Antibody Fv variants against a Betaproteobacteria toxin

The target was a toxin from Betaproteobacteria: MSRVRLRPQAELDILEIWTYIAEDNFAAADRWVDALNDSFALWATQPALGRPRDEVDAGLRSLAFGRYVVFYETLADGIDVIRVLHGSRDVDQAFNR

The starting Fv, numbered sequentially along each chain, was: VH: QVQLVQSGAEVKKPGASVKVSCKASGYTFRHLFFNWMRQAPGQGLEWMGWILARGGLTKYADKFQGRVTFTLDTSISTAYMELSRLRSDDTAVYYCARGRRPLLLVPVYWGQGTLVTVSS VL: DVVMTQSPLSLPVTLGQPASISCRSSQSLEDNDVGSSLHWYLQKPGQSPQLLIYKISKRFSGVPDRFSGSGSGTDFTLKISRVEAEDVGVYYCMQSSLIDSTFGQGTKLEIK

In silico complex, binder last:
Amino acid sequence: MSRVRLRPQAELDILEIWTYIAEDNFAAADRWVDALNDSFALWATQPALGRPRDEVDAGLRSLAFGRYVVFYETLADGIDVIRVLHGSRDVDQAFNR
Amino acid sequence: QVQLVQSGAEVKKPGASVKVSCKASGYTFRHLFFNWMRQAPGQGLEWMGWILARGGLTKYADKFQGRVTFTLDTSISTAYMELSRLRSDDTAVYYCARGRRPLLLVPVYWGQGTLVTVSS
Amino acid sequence: DVVMTQSPLSLPVTLGQPASISCRSSQSLEDNDVGSSLHWYLQKPGQSPQLLIYKISKRFSGVPDRFSGSGSGTDFTLKISRVEAEDVGVYYCMQSSLIDSTFGQGTKLEIK
Repeated sequence: MSRVRLRPQAELDILEIWTYIAEDNFAAADRWVDALNDSFALWATQPALGRPRDEVDAGLRSLAFGRYVVFYETLADGIDVIRVLHGSRDVDQAFNR
Repeated sequence: QVQLVQSGAEVKKPGASVKVSCKASGYTFRHLFFNWMRQAPGQGLEWMGWILARGGLTKYADKFQGRVTFTLDTSISTAYMELSRLRSDDTAVYYCARGRRPLLLVPVYWGQGTLVTVSS
Repeated sequence: DVVMTQSPLSLPVTLGQPASISCRSSQSLEDNDVGSSLHWYLQKPGQSPQLLIYKISKRFSGVPDRFSGSGSGTDFTLKISRVEAEDVGVYYCMQSSLIDSTFGQGTKLEIK
């Protein structure tokens, strides 16, 4: 079975996005989280699918999810989600560079 | 009118615990952040943390981590704050507050406050 | 931890005159994607705090237009264009985020 692991900061990223959407529409916020989790499950079956991002951090990969970018590392049996950032976010700042 | 009604004043000895209740109404209880604050006599406001009714997620301010627990009883629309190993400097008025759209995280509606006195 | 520092801590004002309260954060509050922002509260004597200004400059429902907020980065200001007797109390700035929320020390406004 493919595994999805969320780093604590990724959990906070997701909650922040949920809160932003929920301030407008609770149902839309819940649907966004459900769709994101479905994508995580799918990506965990093909961990090499994402774009390599070694220029940010060694072993990092990314995949787009709507206007967001999901940063993850591969696990032997899935993915380890590191961050979920809005596409306009400064990646260097988010990764403390 | 939205109101948060808190439990009555309490007097406790050092080393004891206190549990303050905060009863809310509303159709969206499950999507609300409930913040807890306190205010020592003559002092300013201090944030203690929040609980999100959706999923029961919590965040505690570092100062209270390990001593405070937030819980919910959705069947009676009530949030609880429990503070353990009380000290005299925990004497304060304790407030709950919740948001409302478009301000979910921000304390908008405040309870009336609950005085907790810790003395020997 | 974000530290919020208010100035002045005590503010005696003549009725009808303007008042200004400063709030500084130890860190920039300009990460706008995910909930971090600055708010102002008034706590009248014997009452729970009430929200005046949210997200730096937006007046909450029912707040008179003599109250205004401004600022960016680390420096924020609450202004009262004409102080009235009902404005007496302690004013708090507050930064909010999912990780940490912090109040300033409070500014006690009094009519002199």

All structures, and all effects on binding, were computed rather than measured.

The first trial put asparagine in place of heavy-chain Leu52, lysine in place of heavy-chain Arg101 and asparagine in place of light-chain Ile99. On the toxin, the leucine had touched Trp18, the arginine Glu23, Phe26 and the Asp24 backbone, and the isoleucine Leu12. With these replacements, binding was predicted to improve, and the variant became the parent sequence. Asn52 lay against toxin Leu15, Lys101 kept only Phe26, and Asn99 had no stable partner. Heavy-chain Phe33, Trp50 and Leu57 gained contacts, but no single replacement could be credited.

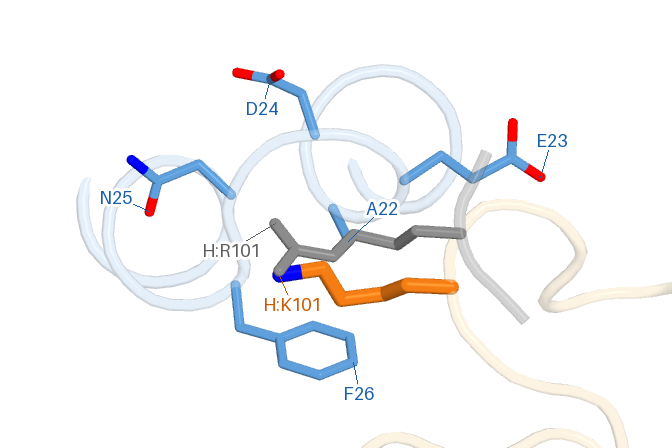
Lysine (orange, new) in place of heavy-chain Arg101 (gray, old), with toxin residues Ala22 to Phe26 in blue. These views use one predicted model apiece and draw its polar contacts as dashes; the text goes by what most predictions agree on, which may be fewer bonds.

The second trial put leucine in place of heavy-chain Trp50, which had touched toxin Leu12 and Leu15, and histidine in place of heavy-chain Arg54, which had met Trp18 and formed a salt bridge with Asp30. This variant was modelled as a far weaker binder than the parent sequence. It could not be placed reliably; lost aromatic surface and lost positive charge were both plausible causes.

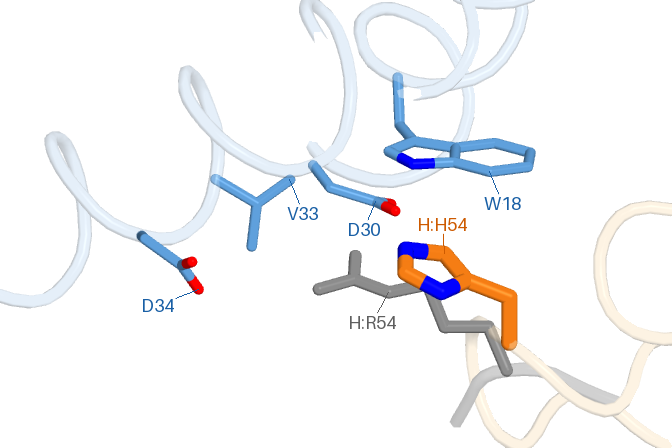
Histidine in place of heavy-chain Arg54, with toxin Trp18, Asp30, Val33 and Asp34.

The third trial restored isoleucine in place of light-chain Asn99, which had no lasting contact. Predicted binding fell far below that of the parent sequence, and no dependable complex emerged. Asparagine evidently mattered in this background, though the contacts did not explain why.

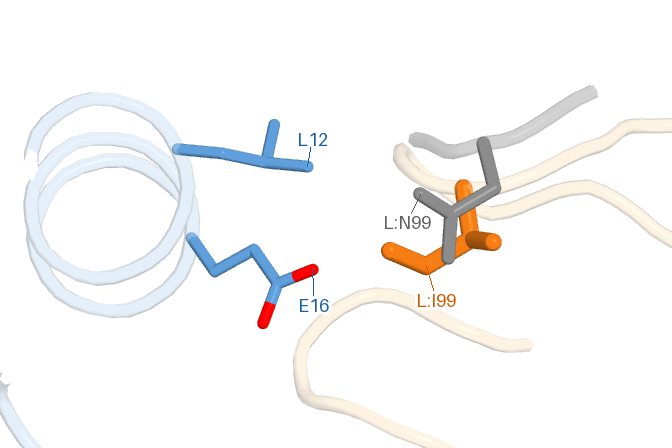
Isoleucine in place of light-chain Asn99, with toxin Leu12 and Glu16.

The fourth trial put leucines in place of heavy-chain Asn52, which had touched toxin Leu15, and heavy-chain Gly55, which had no steady partner. Computed affinity improved, and both were carried into the parent sequence. Leu52 returned to toxin Trp18, while Leu55 reached Leu15, Trp18 and Val33. Covering this hydrophobic helical surface probably helped, although the two replacements were not tested separately.

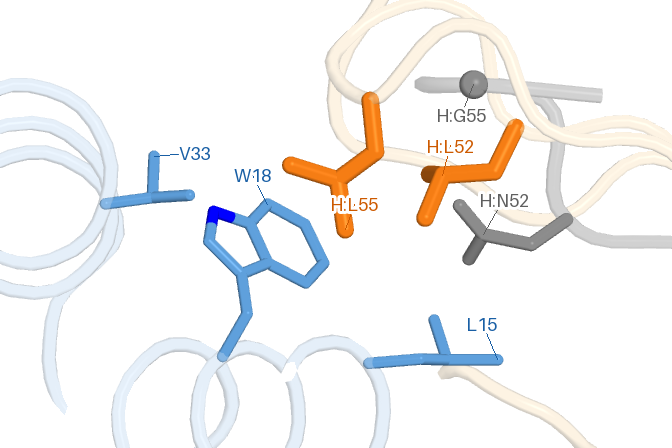
Leucines in place of heavy-chain Asn52 and Gly55, with toxin Leu15, Trp18 and Val33.

The fifth trial put tryptophan in place of heavy-chain Lys101, which had rested on toxin Phe26 and hydrogen-bonded to the Asp24 backbone. The variant was expected to bind more loosely than the parent sequence. The Fv sat differently, with Trp101 against toxin Leu6, Ile14, Val33, Asn37 and Phe40, suggesting that the bulky ring suited the original arrangement poorly.

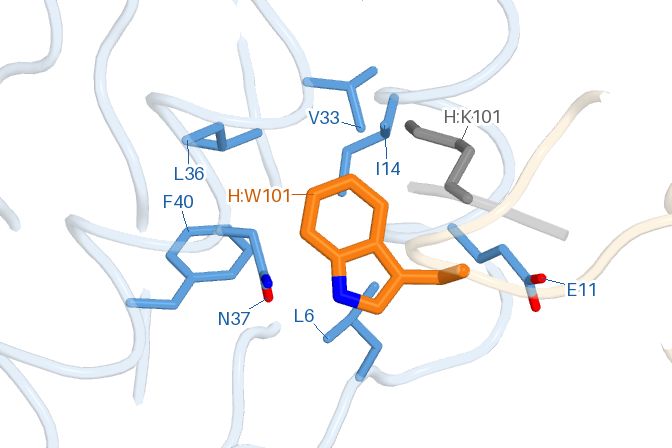
Tryptophan in place of heavy-chain Lys101, with the parent overlaid on the variant's pose and toxin Leu6, Ile14, Val33, Asn37 and Phe40 drawn.

The sixth trial put valine in place of heavy-chain Leu55, which had covered toxin Leu15, Trp18 and Val33, and lysine in place of heavy-chain Arg100, which had no regular contact. Together they were predicted to compromise binding severely. The model settled on no clear placement. The shorter valine may have fallen short of the patch, but the lysine could also have contributed.

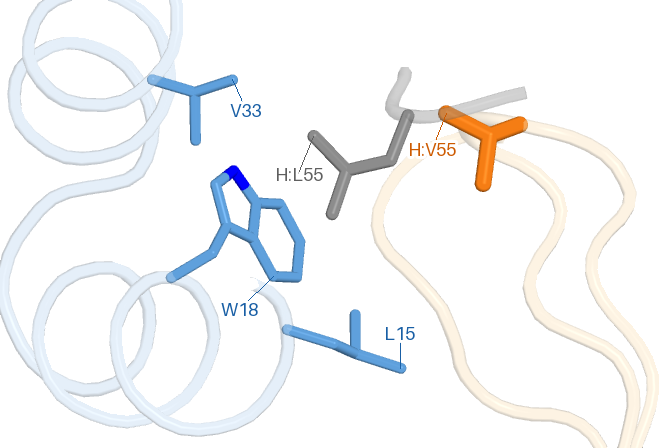
Valine in place of heavy-chain Leu55, with toxin Leu15, Trp18 and Val33.

The seventh trial put arginine in place of heavy-chain Leu104, which had nestled against toxin Ala22, Glu23 and Phe26 and made a backbone hydrogen bond to Glu23. The variant was computed to be much the weaker binder. Arg104 formed a salt bridge with Glu23 and met Thr19 and Phe26, but heavy-chain Phe33 lost toxin Thr19 and heavy-chain Lys101 lost Asp24 and Phe26. The new charge pair apparently could not repay the disturbed packing.

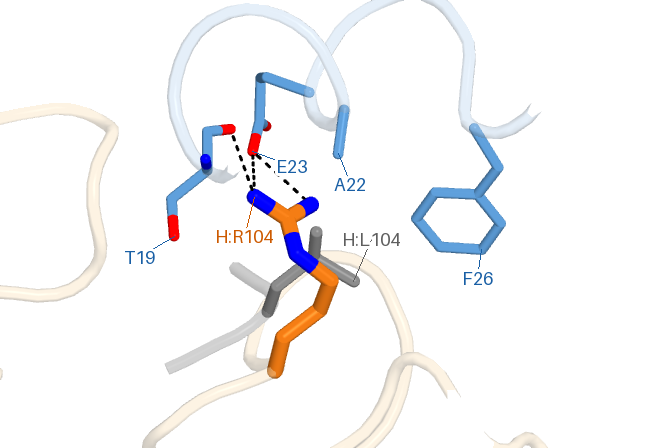
Arginine in place of heavy-chain Leu104, with toxin Thr19, Ala22, Glu23 and Phe26.

The eighth trial put arginine in place of heavy-chain Pro102, which had only grazed toxin Glu23. Predicted binding went up, and this became the parent sequence. Arg102 also just brushed Glu23, while heavy-chain Leu57 regained toxin Glu11 and heavy-chain Lys101 lost its Asp24 hydrogen bond. The contacts offered no clear explanation; a freer loop or positive charge near an acidic surface may have helped.

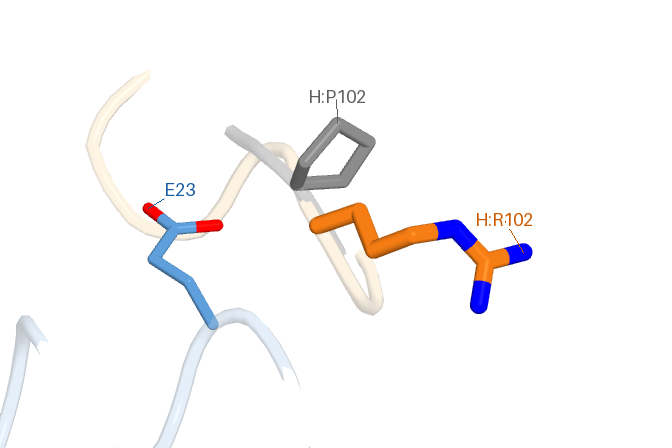
Arginine in place of heavy-chain Pro102, with toxin Glu23.

The ninth trial put aspartate in place of light-chain Leu98, which had leaned on toxin Leu15 and Glu16. Modelled affinity was reduced. Asp98 lost that packing and sat close to Glu16, where the two negative charges probably repelled each other.

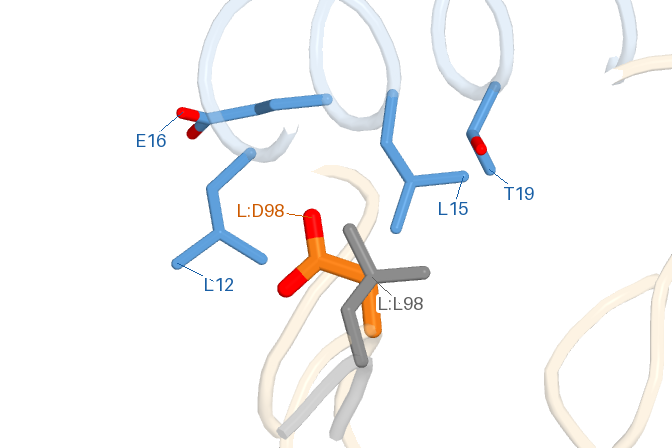
Aspartate in place of light-chain Leu98, with toxin Leu12, Leu15, Glu16 and Thr19.

The tenth trial put glycine in place of heavy-chain Lys101, which had lain against toxin Phe26. The prediction was for far looser binding than with the parent sequence, and the Fv's position was uncertain. Glycine left no side chain to cover the aromatic ring and may also have made the loop too flexible.

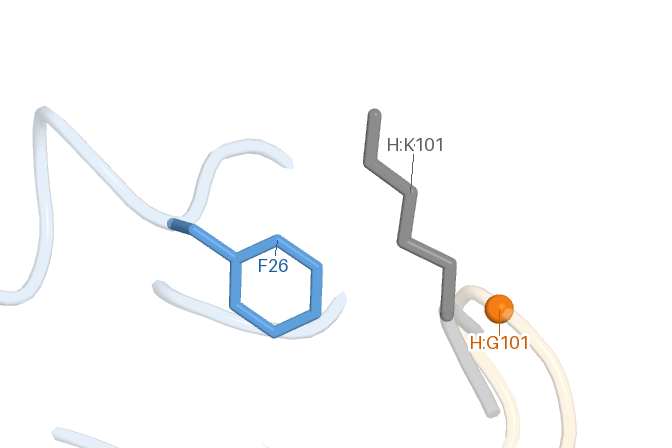
Glycine in place of heavy-chain Lys101, with toxin Phe26.

The eleventh trial put serine in place of heavy-chain His31, isoleucine in place of heavy-chain Leu55 and tryptophan in place of light-chain Leu98. On the toxin, His31 had touched Trp18 and Phe26 and hydrogen-bonded to Asp30, and both leucines had covered Leu15 and its surroundings. The combination was expected to impair binding greatly. No trustworthy structure resulted, so the loss could not be assigned among the three altered contact residues.

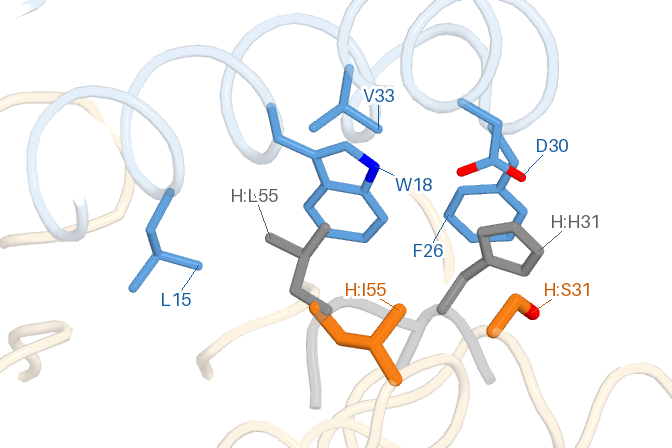
Serine and isoleucine in place of heavy-chain His31 and Leu55, overlaid on the parent's pose, with toxin Leu15, Trp18, Phe26, Asp30 and Val33.

The twelfth trial again put serine in place of heavy-chain His31, now with threonine in place of heavy-chain Val106, which had no stable contact, and isoleucine in place of light-chain Asn99, which had skimmed toxin Leu12. This variant was predicted to be a weaker binder than the parent sequence. Ser31 kept toxin Trp18 and Phe26 but not the Asp30 hydrogen bond. Ile99 settled on Leu12, and light-chain Val34 lost toxin Thr19 and Tyr20. Either loss could have contributed.

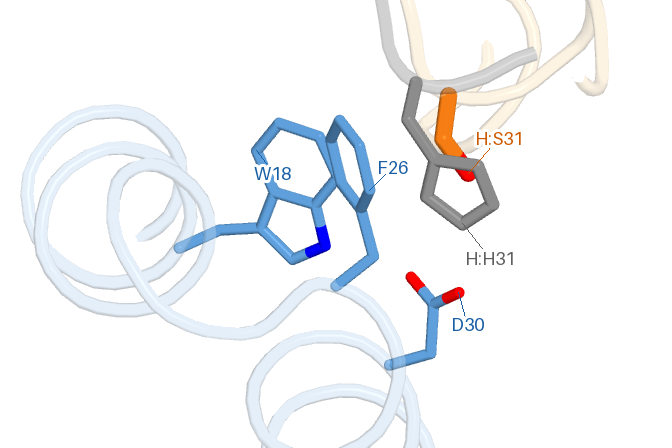
Serine in place of heavy-chain His31, with toxin Trp18, Phe26 and Asp30.

The thirteenth trial put valine in place of heavy-chain His31 and asparagine in place of heavy-chain Leu55, both of which had bordered toxin Trp18. Computed binding dropped sharply, with no reliable placement. Valine's side chain could not hydrogen-bond to toxin Asp30, and polar asparagine was probably a poor match for the hydrophobic patch.

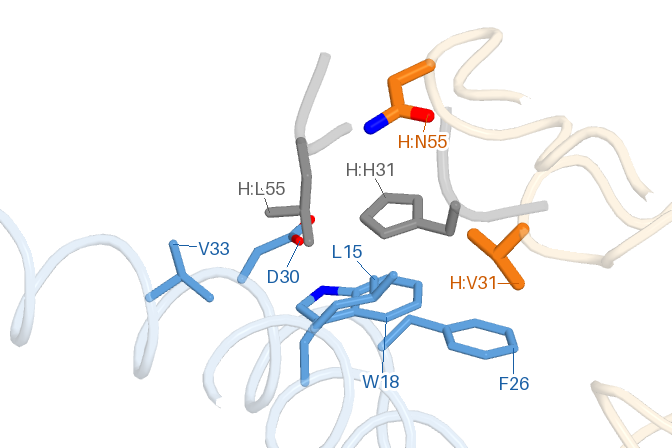
Valine and asparagine in place of heavy-chain His31 and Leu55, with toxin Leu15, Trp18, Phe26, Asp30 and Val33.

The fourteenth trial made three heavy-chain replacements: tryptophan in place of Leu52, lysine in place of Arg102 and tyrosine in place of Leu104. The first had touched toxin Trp18, the second had grazed Glu23, and the third had met Ala22, Glu23 and Phe26. Predicted affinity was greatly reduced. Both rings found additional partners and Lys102 stayed marginal, but Tyr104 lost the backbone hydrogen bond to Glu23, and heavy-chain Phe33, Arg54 and Leu55 each lost packing. The larger rings may have crowded their neighbours.

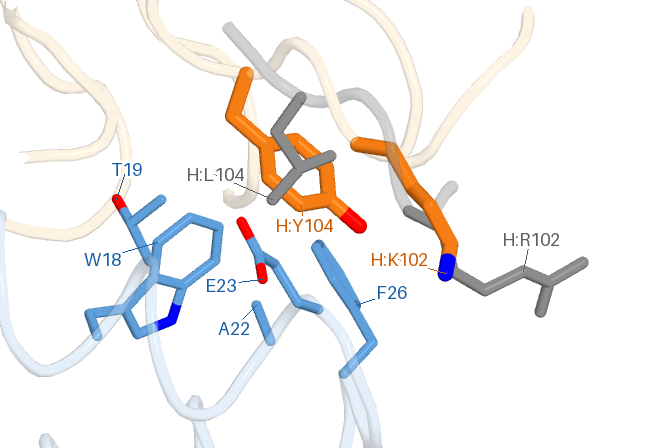
Tyrosine and lysine in place of heavy-chain Leu104 and Arg102, with toxin Trp18, Thr19, Ala22, Glu23 and Phe26.

The fifteenth trial put arginines in place of heavy-chain His31 and Leu55, the same pair beside toxin Trp18, and tyrosine in place of heavy-chain Phe34, which had no consistent contact. Binding was modelled as far looser than with the parent sequence. Arg31 kept only toxin Phe26 and Arg55 only Trp18, while heavy-chain Phe33 and Arg54 lost packing. Long, charged side chains seemed ill suited to this largely hydrophobic surface.

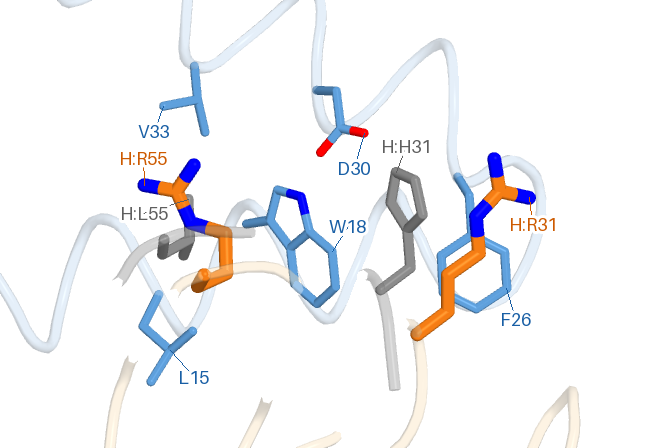
Arginines in place of heavy-chain His31 and Leu55, with toxin Leu15, Trp18, Phe26, Asp30 and Val33.

The best design came from the eighth trial and was predicted to bind far better than the starting Fv. It differed by heavy-chain Leu55, Lys101 and Arg102 and light-chain Asn99: VH: QVQLVQSGAEVKKPGASVKVSCKASGYTFRHLFFNWMRQAPGQGLEWMGWILARLGLTKYADKFQGRVTFTLDTSISTAYMELSRLRSDDTAVYYCARGRKRLLLVPVYWGQGTLVTVSS VL: DVVMTQSPLSLPVTLGQPASISCRSSQSLEDNDVGSSLHWYLQKPGQSPQLLIYKISKRFSGVPDRFSGSGSGTDFTLKISRVEAEDVGVYYCMQSSLNDSTFGQGTKLEIK

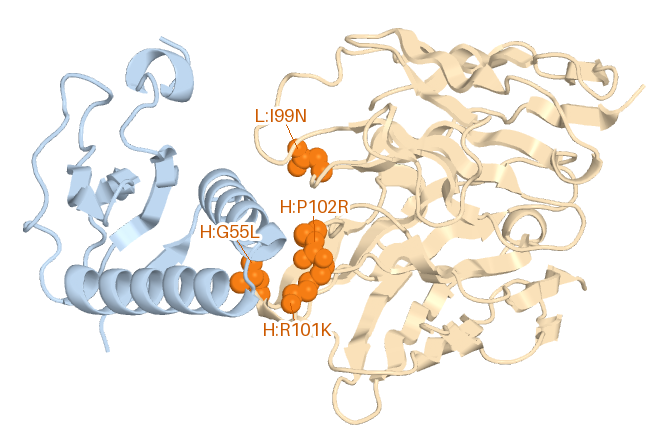
The final complex, with the toxin pale blue, the Fv pale orange and side chains that differ from the start as orange spheres.

Overall, the predictions favored medium-sized hydrophobic side chains along the toxin's helices: heavy-chain Leu52 on Trp18, heavy-chain Leu55 across Leu15, Trp18 and Val33, heavy-chain Leu104 on Ala22, Glu23 and Phe26, and light-chain Leu98 on Leu15 and Glu16. Heavy-chain Phe33, Trp50 and Leu57 and light-chain Val34 completed this surface. Polar contacts ran from heavy-chain His31 to toxin Asp30, from heavy-chain Arg54 to Asp30 and Asp34, and from the backbone of heavy-chain Leu103 and Leu104 to Glu23. The models also preferred heavy-chain Lys101 against toxin Phe26 and, despite little direct contact, heavy-chain Arg102 and light-chain Asn99. They disfavored aspartate beside toxin Glu16, arginine at heavy-chain 104, and glycine or tryptophan at heavy-chain 101. Every variant that replaced heavy-chain His31 or Leu55 also fared worse, although each carried other replacements too.